# Fitting an antibody to a helix-turn-helix protein

How can one antibody cover exposed hydrophobic side chains while satisfying the charged and polar groups around them? This site, on a helix-turn-helix protein from Bacteroidota, presents both across its strands, a loop and a helical stretch. All structures and outcomes here are a model's predictions, plausible but never checked by experiment.

The target: MQIEILTKEELQRFKFELIEEIKQTIRTDETVTNKQFLRSSEVRKLLKISSGTLQNLRIKGILPYEKIGGIFYYAHADIEQLLGEIGNS

The starting antibody Fv: VH: EVQLVESGGGLMRPGGSLKLSCAASGFTFSSYAMSWVRQTPEKRLEWVAYIYNLGDTTYYADTEKGRFTISRDNAKNTLYLQLSSLKIEDTAMYYCVRRDSSSRGGAYWGQGTSVTVSS VL: DIKMTQSPSSMYASLGERVTFTCKASQDIIIFLSWFQQRPGKSPKTLIYRASRLADGVPSRFSGSGSGQDYSLTISSLEYEDMGVYFCLQNYEYPATFGGGTKLELK

Numbering runs sequentially along each chain. Each variant is compared with the baseline, the best design so far.

## 1. CDR-L2

Should we expect light-chain Arg50Tyr to bind better or worse? Neither; predicted binding is about the same, and the baseline stays. Tyrosine gives up arginine's salt bridge to target Glu66 but still rests against target Phe37, so that bridge seems dispensable.

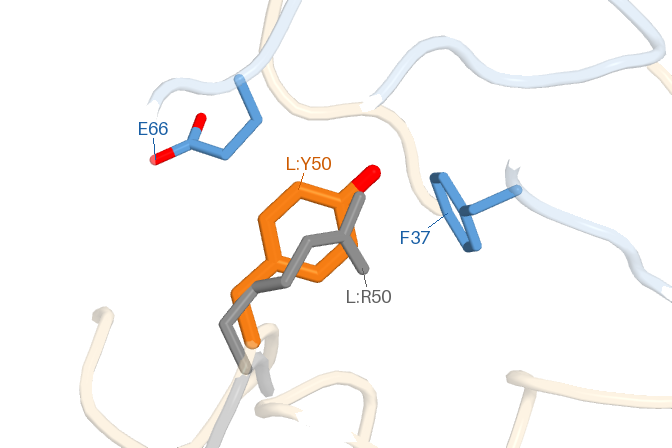
Light-chain Arg50Tyr beside target Phe37 and Glu66, with the old side chain gray, the new one orange and target residues blue. Dashes in these pictures mark polar contacts in a single prediction; the text goes by what most predictions agree on, which may be fewer bonds.

## 2. CDR-H2

Would heavy-chain Asn53Ala with Thr57Ser be a gain or a loss? A predicted gain, and both mutations enter the baseline. Alanine drops asparagine's hydrogen bond and packing with target Gln81, while serine, like threonine, only grazes target Glu80. Light-chain Glu93 gains a salt bridge to target Lys35. Smaller side chains may let the antibody settle differently, but neither mutation can be credited alone.

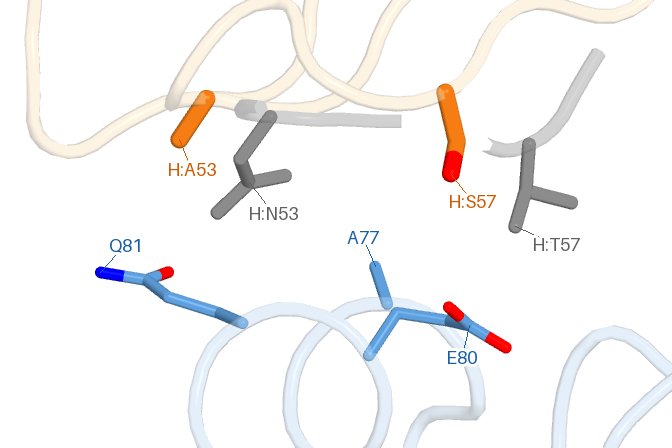
Heavy-chain Asn53Ala and Thr57Ser near target Ala77, Glu80 and Gln81.

## 3. CDR-H2 and CDR-H3

Could heavy-chain Tyr59Phe with Ser102Arg cost the antibody some grip? Yes, the predicted grip loosens drastically, and no reliable pose emerges. In the baseline, heavy-chain Tyr59 brushes target Thr33 and His76, and Ser102 hydrogen-bonds to target Asp78. Arginine complements that charge but may be too bulky; the lost tyrosine hydroxyl could also matter.

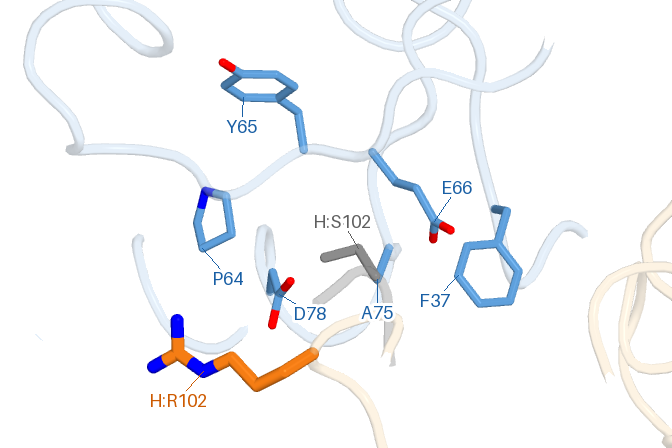
Heavy-chain Ser102Arg near target Pro64, Ala75 and Asp78, with the variant laid onto the baseline pose.

## 4. CDR-H2 and CDR-L2

Is heavy-chain Tyr52Gly with light-chain Arg50Tyr likely to bind better or worse? Worse; predicted binding drops. Glycine loses tyrosine's hydrogen bond to target His76 and its packing on His76 and Glu80. Light-chain Tyr50 lies against target Phe37 and Glu66 without a salt bridge, and new hydrogen bonds elsewhere fail to compensate. Since Arg50Tyr alone is neutral on the starting design, glycine is the likelier cause.

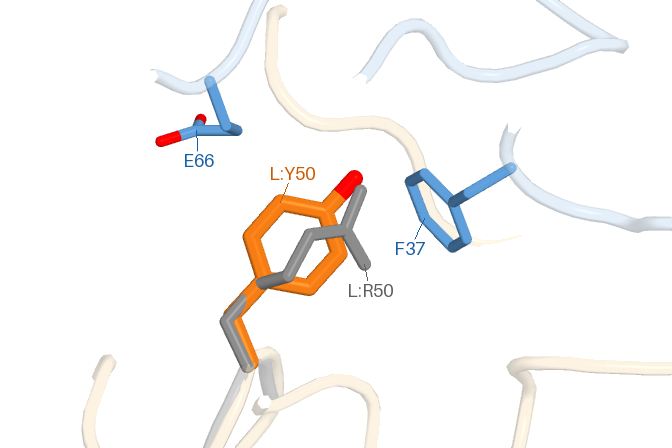
Light-chain Arg50Tyr beside target Phe37 and Glu66, with the baseline laid onto the new pose.

## 5. CDR-L3

Would light-chain Tyr94Gln with Ala96Glu help or hurt? The model predicts a severe loss, with no dependable pose. Light-chain Tyr94 lies along target Asn34, Lys35 and Gln36, hydrogen-bonding to Asn34 through the backbone and also to target His76. Ala96 merely skims that Gln36. Removing the ring or crowding in a charge could each be responsible.

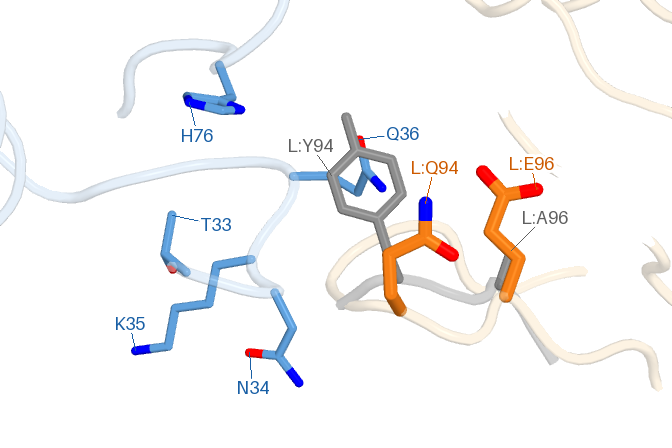
Light-chain Tyr94Gln and Ala96Glu near target Asn34, Lys35, Gln36 and His76.

## 6. CDR-L3

Could light-chain Asn91Asp loosen the hold? Yes, the predicted hold weakens sharply, leaving the pose uncertain. Asparagine makes only glancing contact with target Gln36 and Phe37. Aspartate is nearly the same shape, so the likely problem is a negative charge partly shielded from water.

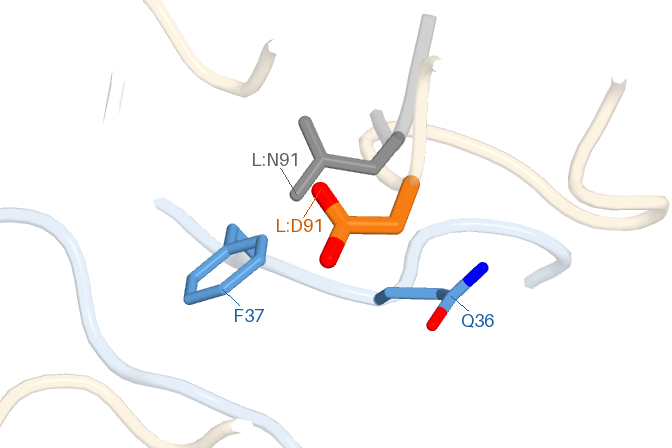
Light-chain Asn91Asp beside target Gln36 and Phe37.

## 7. CDR-H2 and CDR-L1

Should heavy-chain Leu54Val with light-chain Phe32Asn bind better or worse? Far worse, by prediction, with no convincing pose. The leucine hardly reaches target Glu85, whereas the phenylalanine covers target Phe37, Ile68 and Tyr73. A small polar amide suits that hydrophobic patch poorly, making Phe32Asn the stronger suspect, though it is not tested alone.

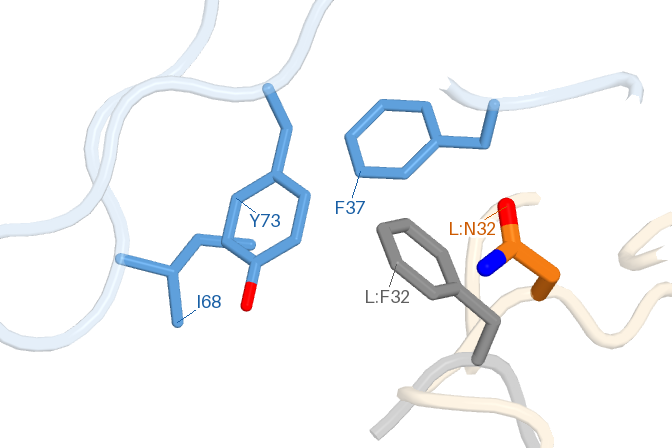
Light-chain Phe32Asn beside target Phe37, Ile68 and Tyr73.

## 8. CDR-L1

Is light-chain Ile31Met a gain or a loss? A predicted loss. Isoleucine packs against target Ile68, which methionine only brushes, and light-chain Tyr92 loses its packing on target Lys35. The longer side chain may disturb how the neighboring loops sit.

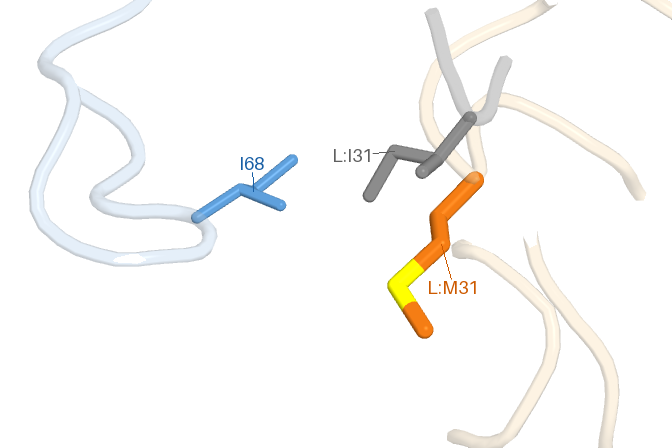
Light-chain Ile31Met beside target Ile68.

## 9. CDR-H3

Could heavy-chain Ala107Tyr cost some grip? No, the predicted grip tightens, and the mutation joins the baseline. Neither side chain makes steady contact with the target, though light-chain Tyr94 now packs against target His76. The effect may be indirect, through loop support; the contacts do not settle it.

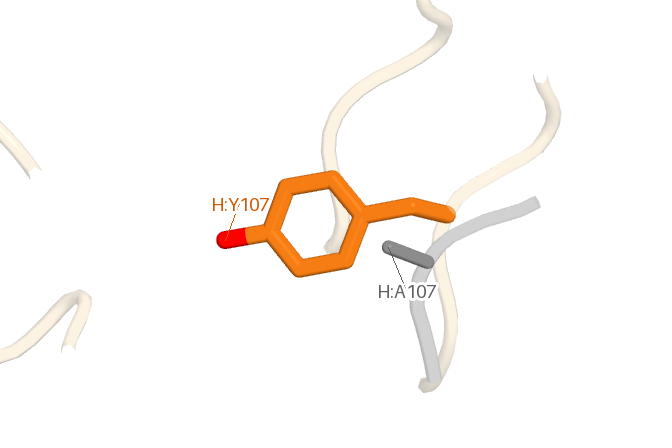
Heavy-chain Ala107Tyr, with no target residue close enough to draw.

## 10. CDR-H2 and CDR-H3

Would heavy-chain Tyr50Phe with Ser102Arg bind better or worse? Predicted binding drops steeply, and no trustworthy pose remains. Heavy-chain Tyr50 only skirts target Gln36, but Ser102 now nestles against target Pro64 and hydrogen-bonds to Asp78 and the Ala75 backbone. Both variants carrying Ser102Arg fare badly, suggesting a tight space, although each also removes a tyrosine hydroxyl.

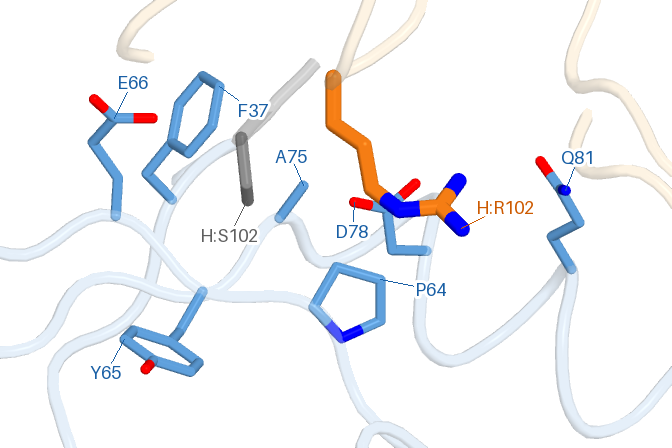
Heavy-chain Ser102Arg near target Pro64, Ala75 and Asp78.

## 11. CDR-H2 and CDR-H3

Would heavy-chain Tyr52Ile with Arg99Asn be a gain or a loss? A computed gain, and both are carried forward. Isoleucine keeps tyrosine's packing on target Ala77 and Glu80 but lets go of His76, while asparagine loses arginine's hydrogen bond to target Gln36. Heavy-chain Tyr59 gains a hydrogen bond to target Glu80, and light-chain Glu93 packs against target Asn34. A compact hydrophobic residue may suffice at heavy-chain 52, though the two mutations' effects cannot be separated.

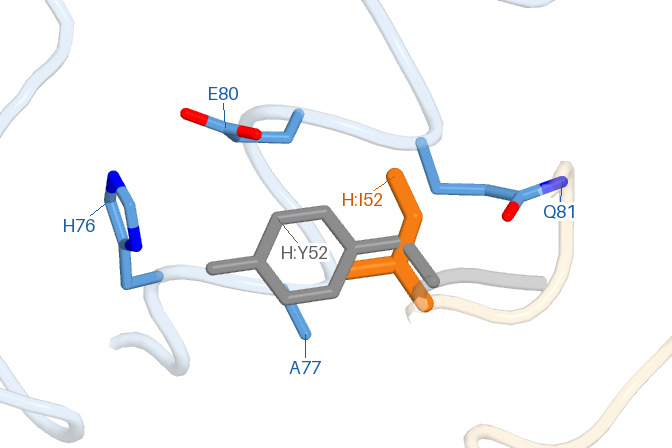
Heavy-chain Tyr52Ile near target His76, Ala77, Glu80 and Gln81.

## 12. CDR-L3

Could light-chain Glu93Gly weaken the hold? No, the predicted hold stays much as before, and the baseline stands. Packing on target Asn34 disappears, as does heavy-chain Tyr59's bond to target Glu80, while light-chain Tyr94 picks up target Thr33. Glycine keeps the backbone hydrogen bond to target Gln36, which needs no side chain.

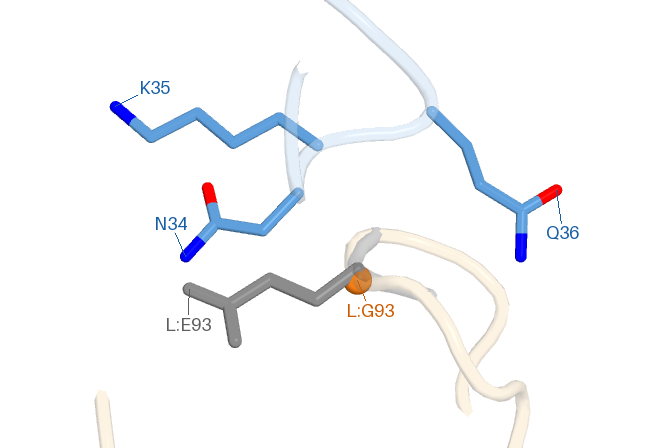
Light-chain Glu93Gly beside target Asn34, Lys35 and Gln36.

## 13. CDR-L1

Should light-chain Ile31Ala bind better or worse? Neither, in the model, so isoleucine stays. Alanine, like methionine, retains little contact with target Ile68. That packing therefore seems to contribute little, and methionine's penalty more likely reflects its length.

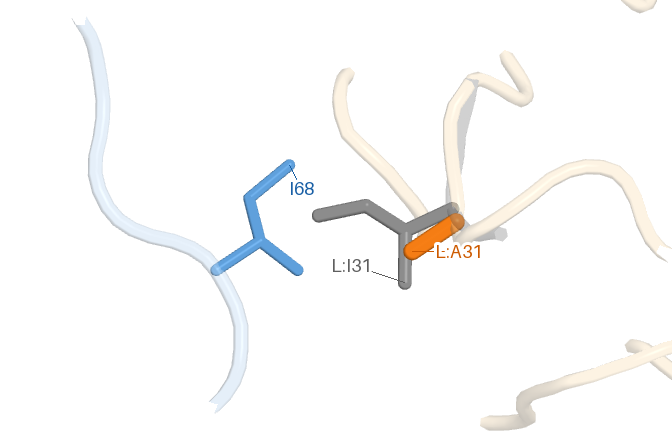
Light-chain Ile31Ala beside target Ile68.

## 14. CDR-L2

Is light-chain Arg53Asn a gain or a loss? A predicted loss. Arginine forms a salt bridge with target Glu66, while the shorter, neutral asparagine makes no lasting contact. This bridge appears to matter more than the one from light-chain Arg50.

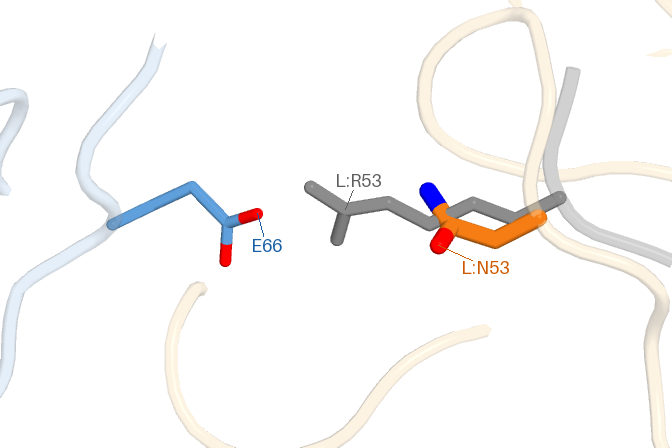
Light-chain Arg53Asn beside target Glu66.

## 15. CDR-L3

Could light-chain Tyr94Glu cost some grip? Yes, the predicted grip largely gives way, with no credible pose. Tyrosine spans target Asn34, Lys35, Gln36 and His76. Glutamate, like glutamine earlier, probably cannot replace that broad ring, even with a lysine nearby to attract it.

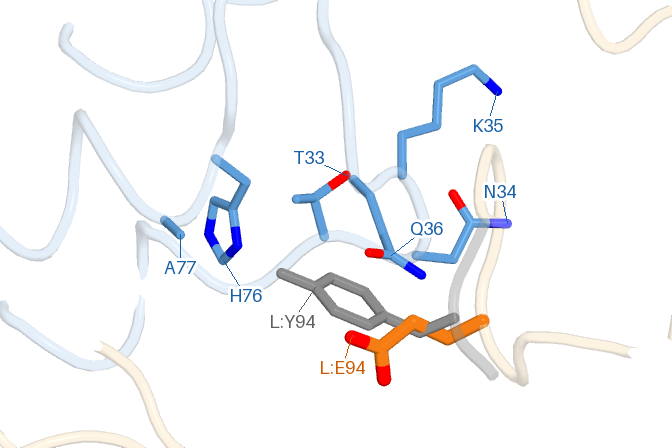
Light-chain Tyr94Glu near target Asn34, Lys35, Gln36 and His76, with the variant laid onto the baseline pose.

## 16. CDR-H2

Should we expect heavy-chain Ile52Arg with Ala53Asn to bind better or worse? Much worse, by prediction. Arginine gains a salt bridge to target Glu80 but loses isoleucine's packing on Ala77, and asparagine finds no steady partner where alanine grazes target Gln81. The pose shifts, and heavy-chain Ser57 and Tyr59 lose their hydrogen bonds to target Glu80. One new charge pair apparently cannot repay that disruption.

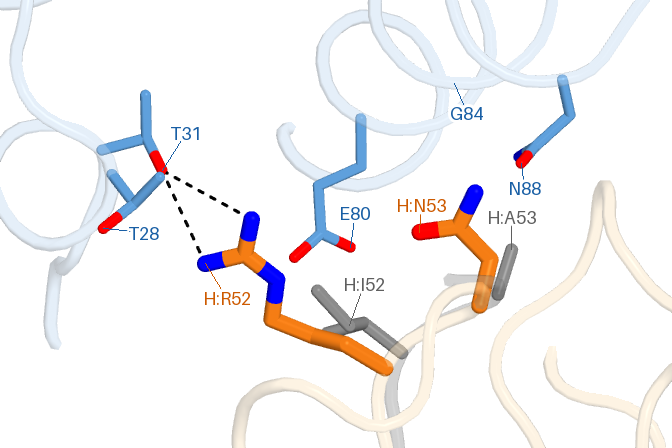
Heavy-chain Ile52Arg and Ala53Asn near target Glu80, Gly84 and Asn88, with the baseline laid onto the new pose.

## 17. CDR-H2

Would heavy-chain Tyr50Asp with Ser57Gly be a gain or a loss? A large predicted loss. Aspartate forfeits tyrosine's faint contacts with target Gln36 and Ala77, and glycine loses serine's hydrogen bond to target Glu80. Light-chain Tyr94 also parts from target His76. The heavy-chain ring may brace that contact, but either mutation could be responsible.

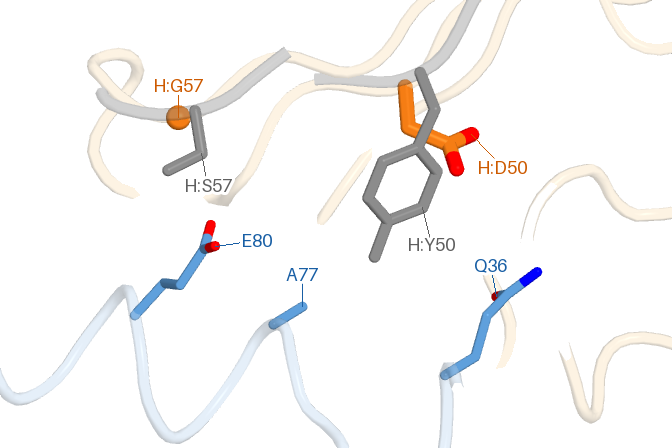
Heavy-chain Tyr50Asp and Ser57Gly near target Gln36, Ala77 and Glu80.

## What does this target want?

The best design is variant 11, carrying heavy-chain Tyr52Ile, Asn53Ala, Thr57Ser, Arg99Asn and Ala107Tyr. It is predicted to bind far better than the start, with moderate confidence in the interface.

Its sequence: VH: EVQLVESGGGLMRPGGSLKLSCAASGFTFSSYAMSWVRQTPEKRLEWVAYIIALGDSTYYADTEKGRFTISRDNAKNTLYLQLSSLKIEDTAMYYCVRNDSSSRGGYYWGQGTSVTVSS VL: DIKMTQSPSSMYASLGERVTFTCKASQDIIIFLSWFQQRPGKSPKTLIYRASRLADGVPSRFSGSGSGQDYSLTISSLEYEDMGVYFCLQNYEYPATFGGGTKLELK

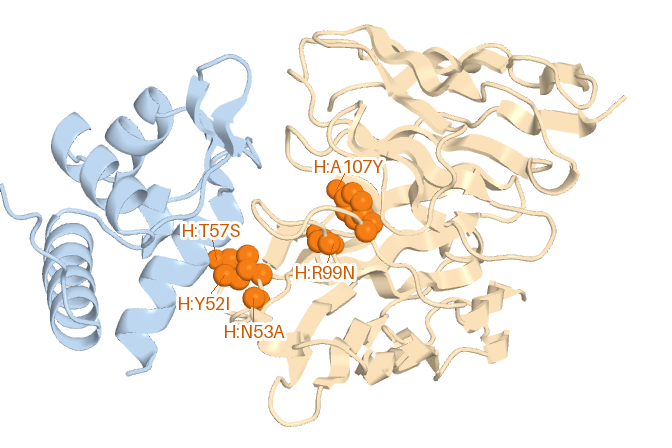
The final complex, with the target pale blue, the antibody pale orange and side chains that differ from the start as orange spheres.

On the light chain, the predictions favor aromatic Tyr94 along the target's Asn34 to Gln36 loop, positively charged Arg53 facing target Glu66, and neutral Asn91. Less directly, they support Phe32 covering target Phe37, Ile68 and Tyr73. Light-chain positions 50 and 93 tolerate tyrosine and glycine respectively, and 31 accepts alanine but not methionine.

On the heavy chain, they favor Tyr107 away from the target. Paired mutations also point to hydrophobic Ile52 against target Ala77, small Ala53 beside it, hydroxyl-bearing Ser57 and Tyr59 toward target Glu80, and compact Ser102 at target Asp78.

The predictions argue against acids at light-chain 91 and 94 and, more tentatively, against arginine at heavy-chain 52 or 102 or replacing heavy-chain Tyr50. An opposite charge nearby seems to be no substitute for a side chain that fits.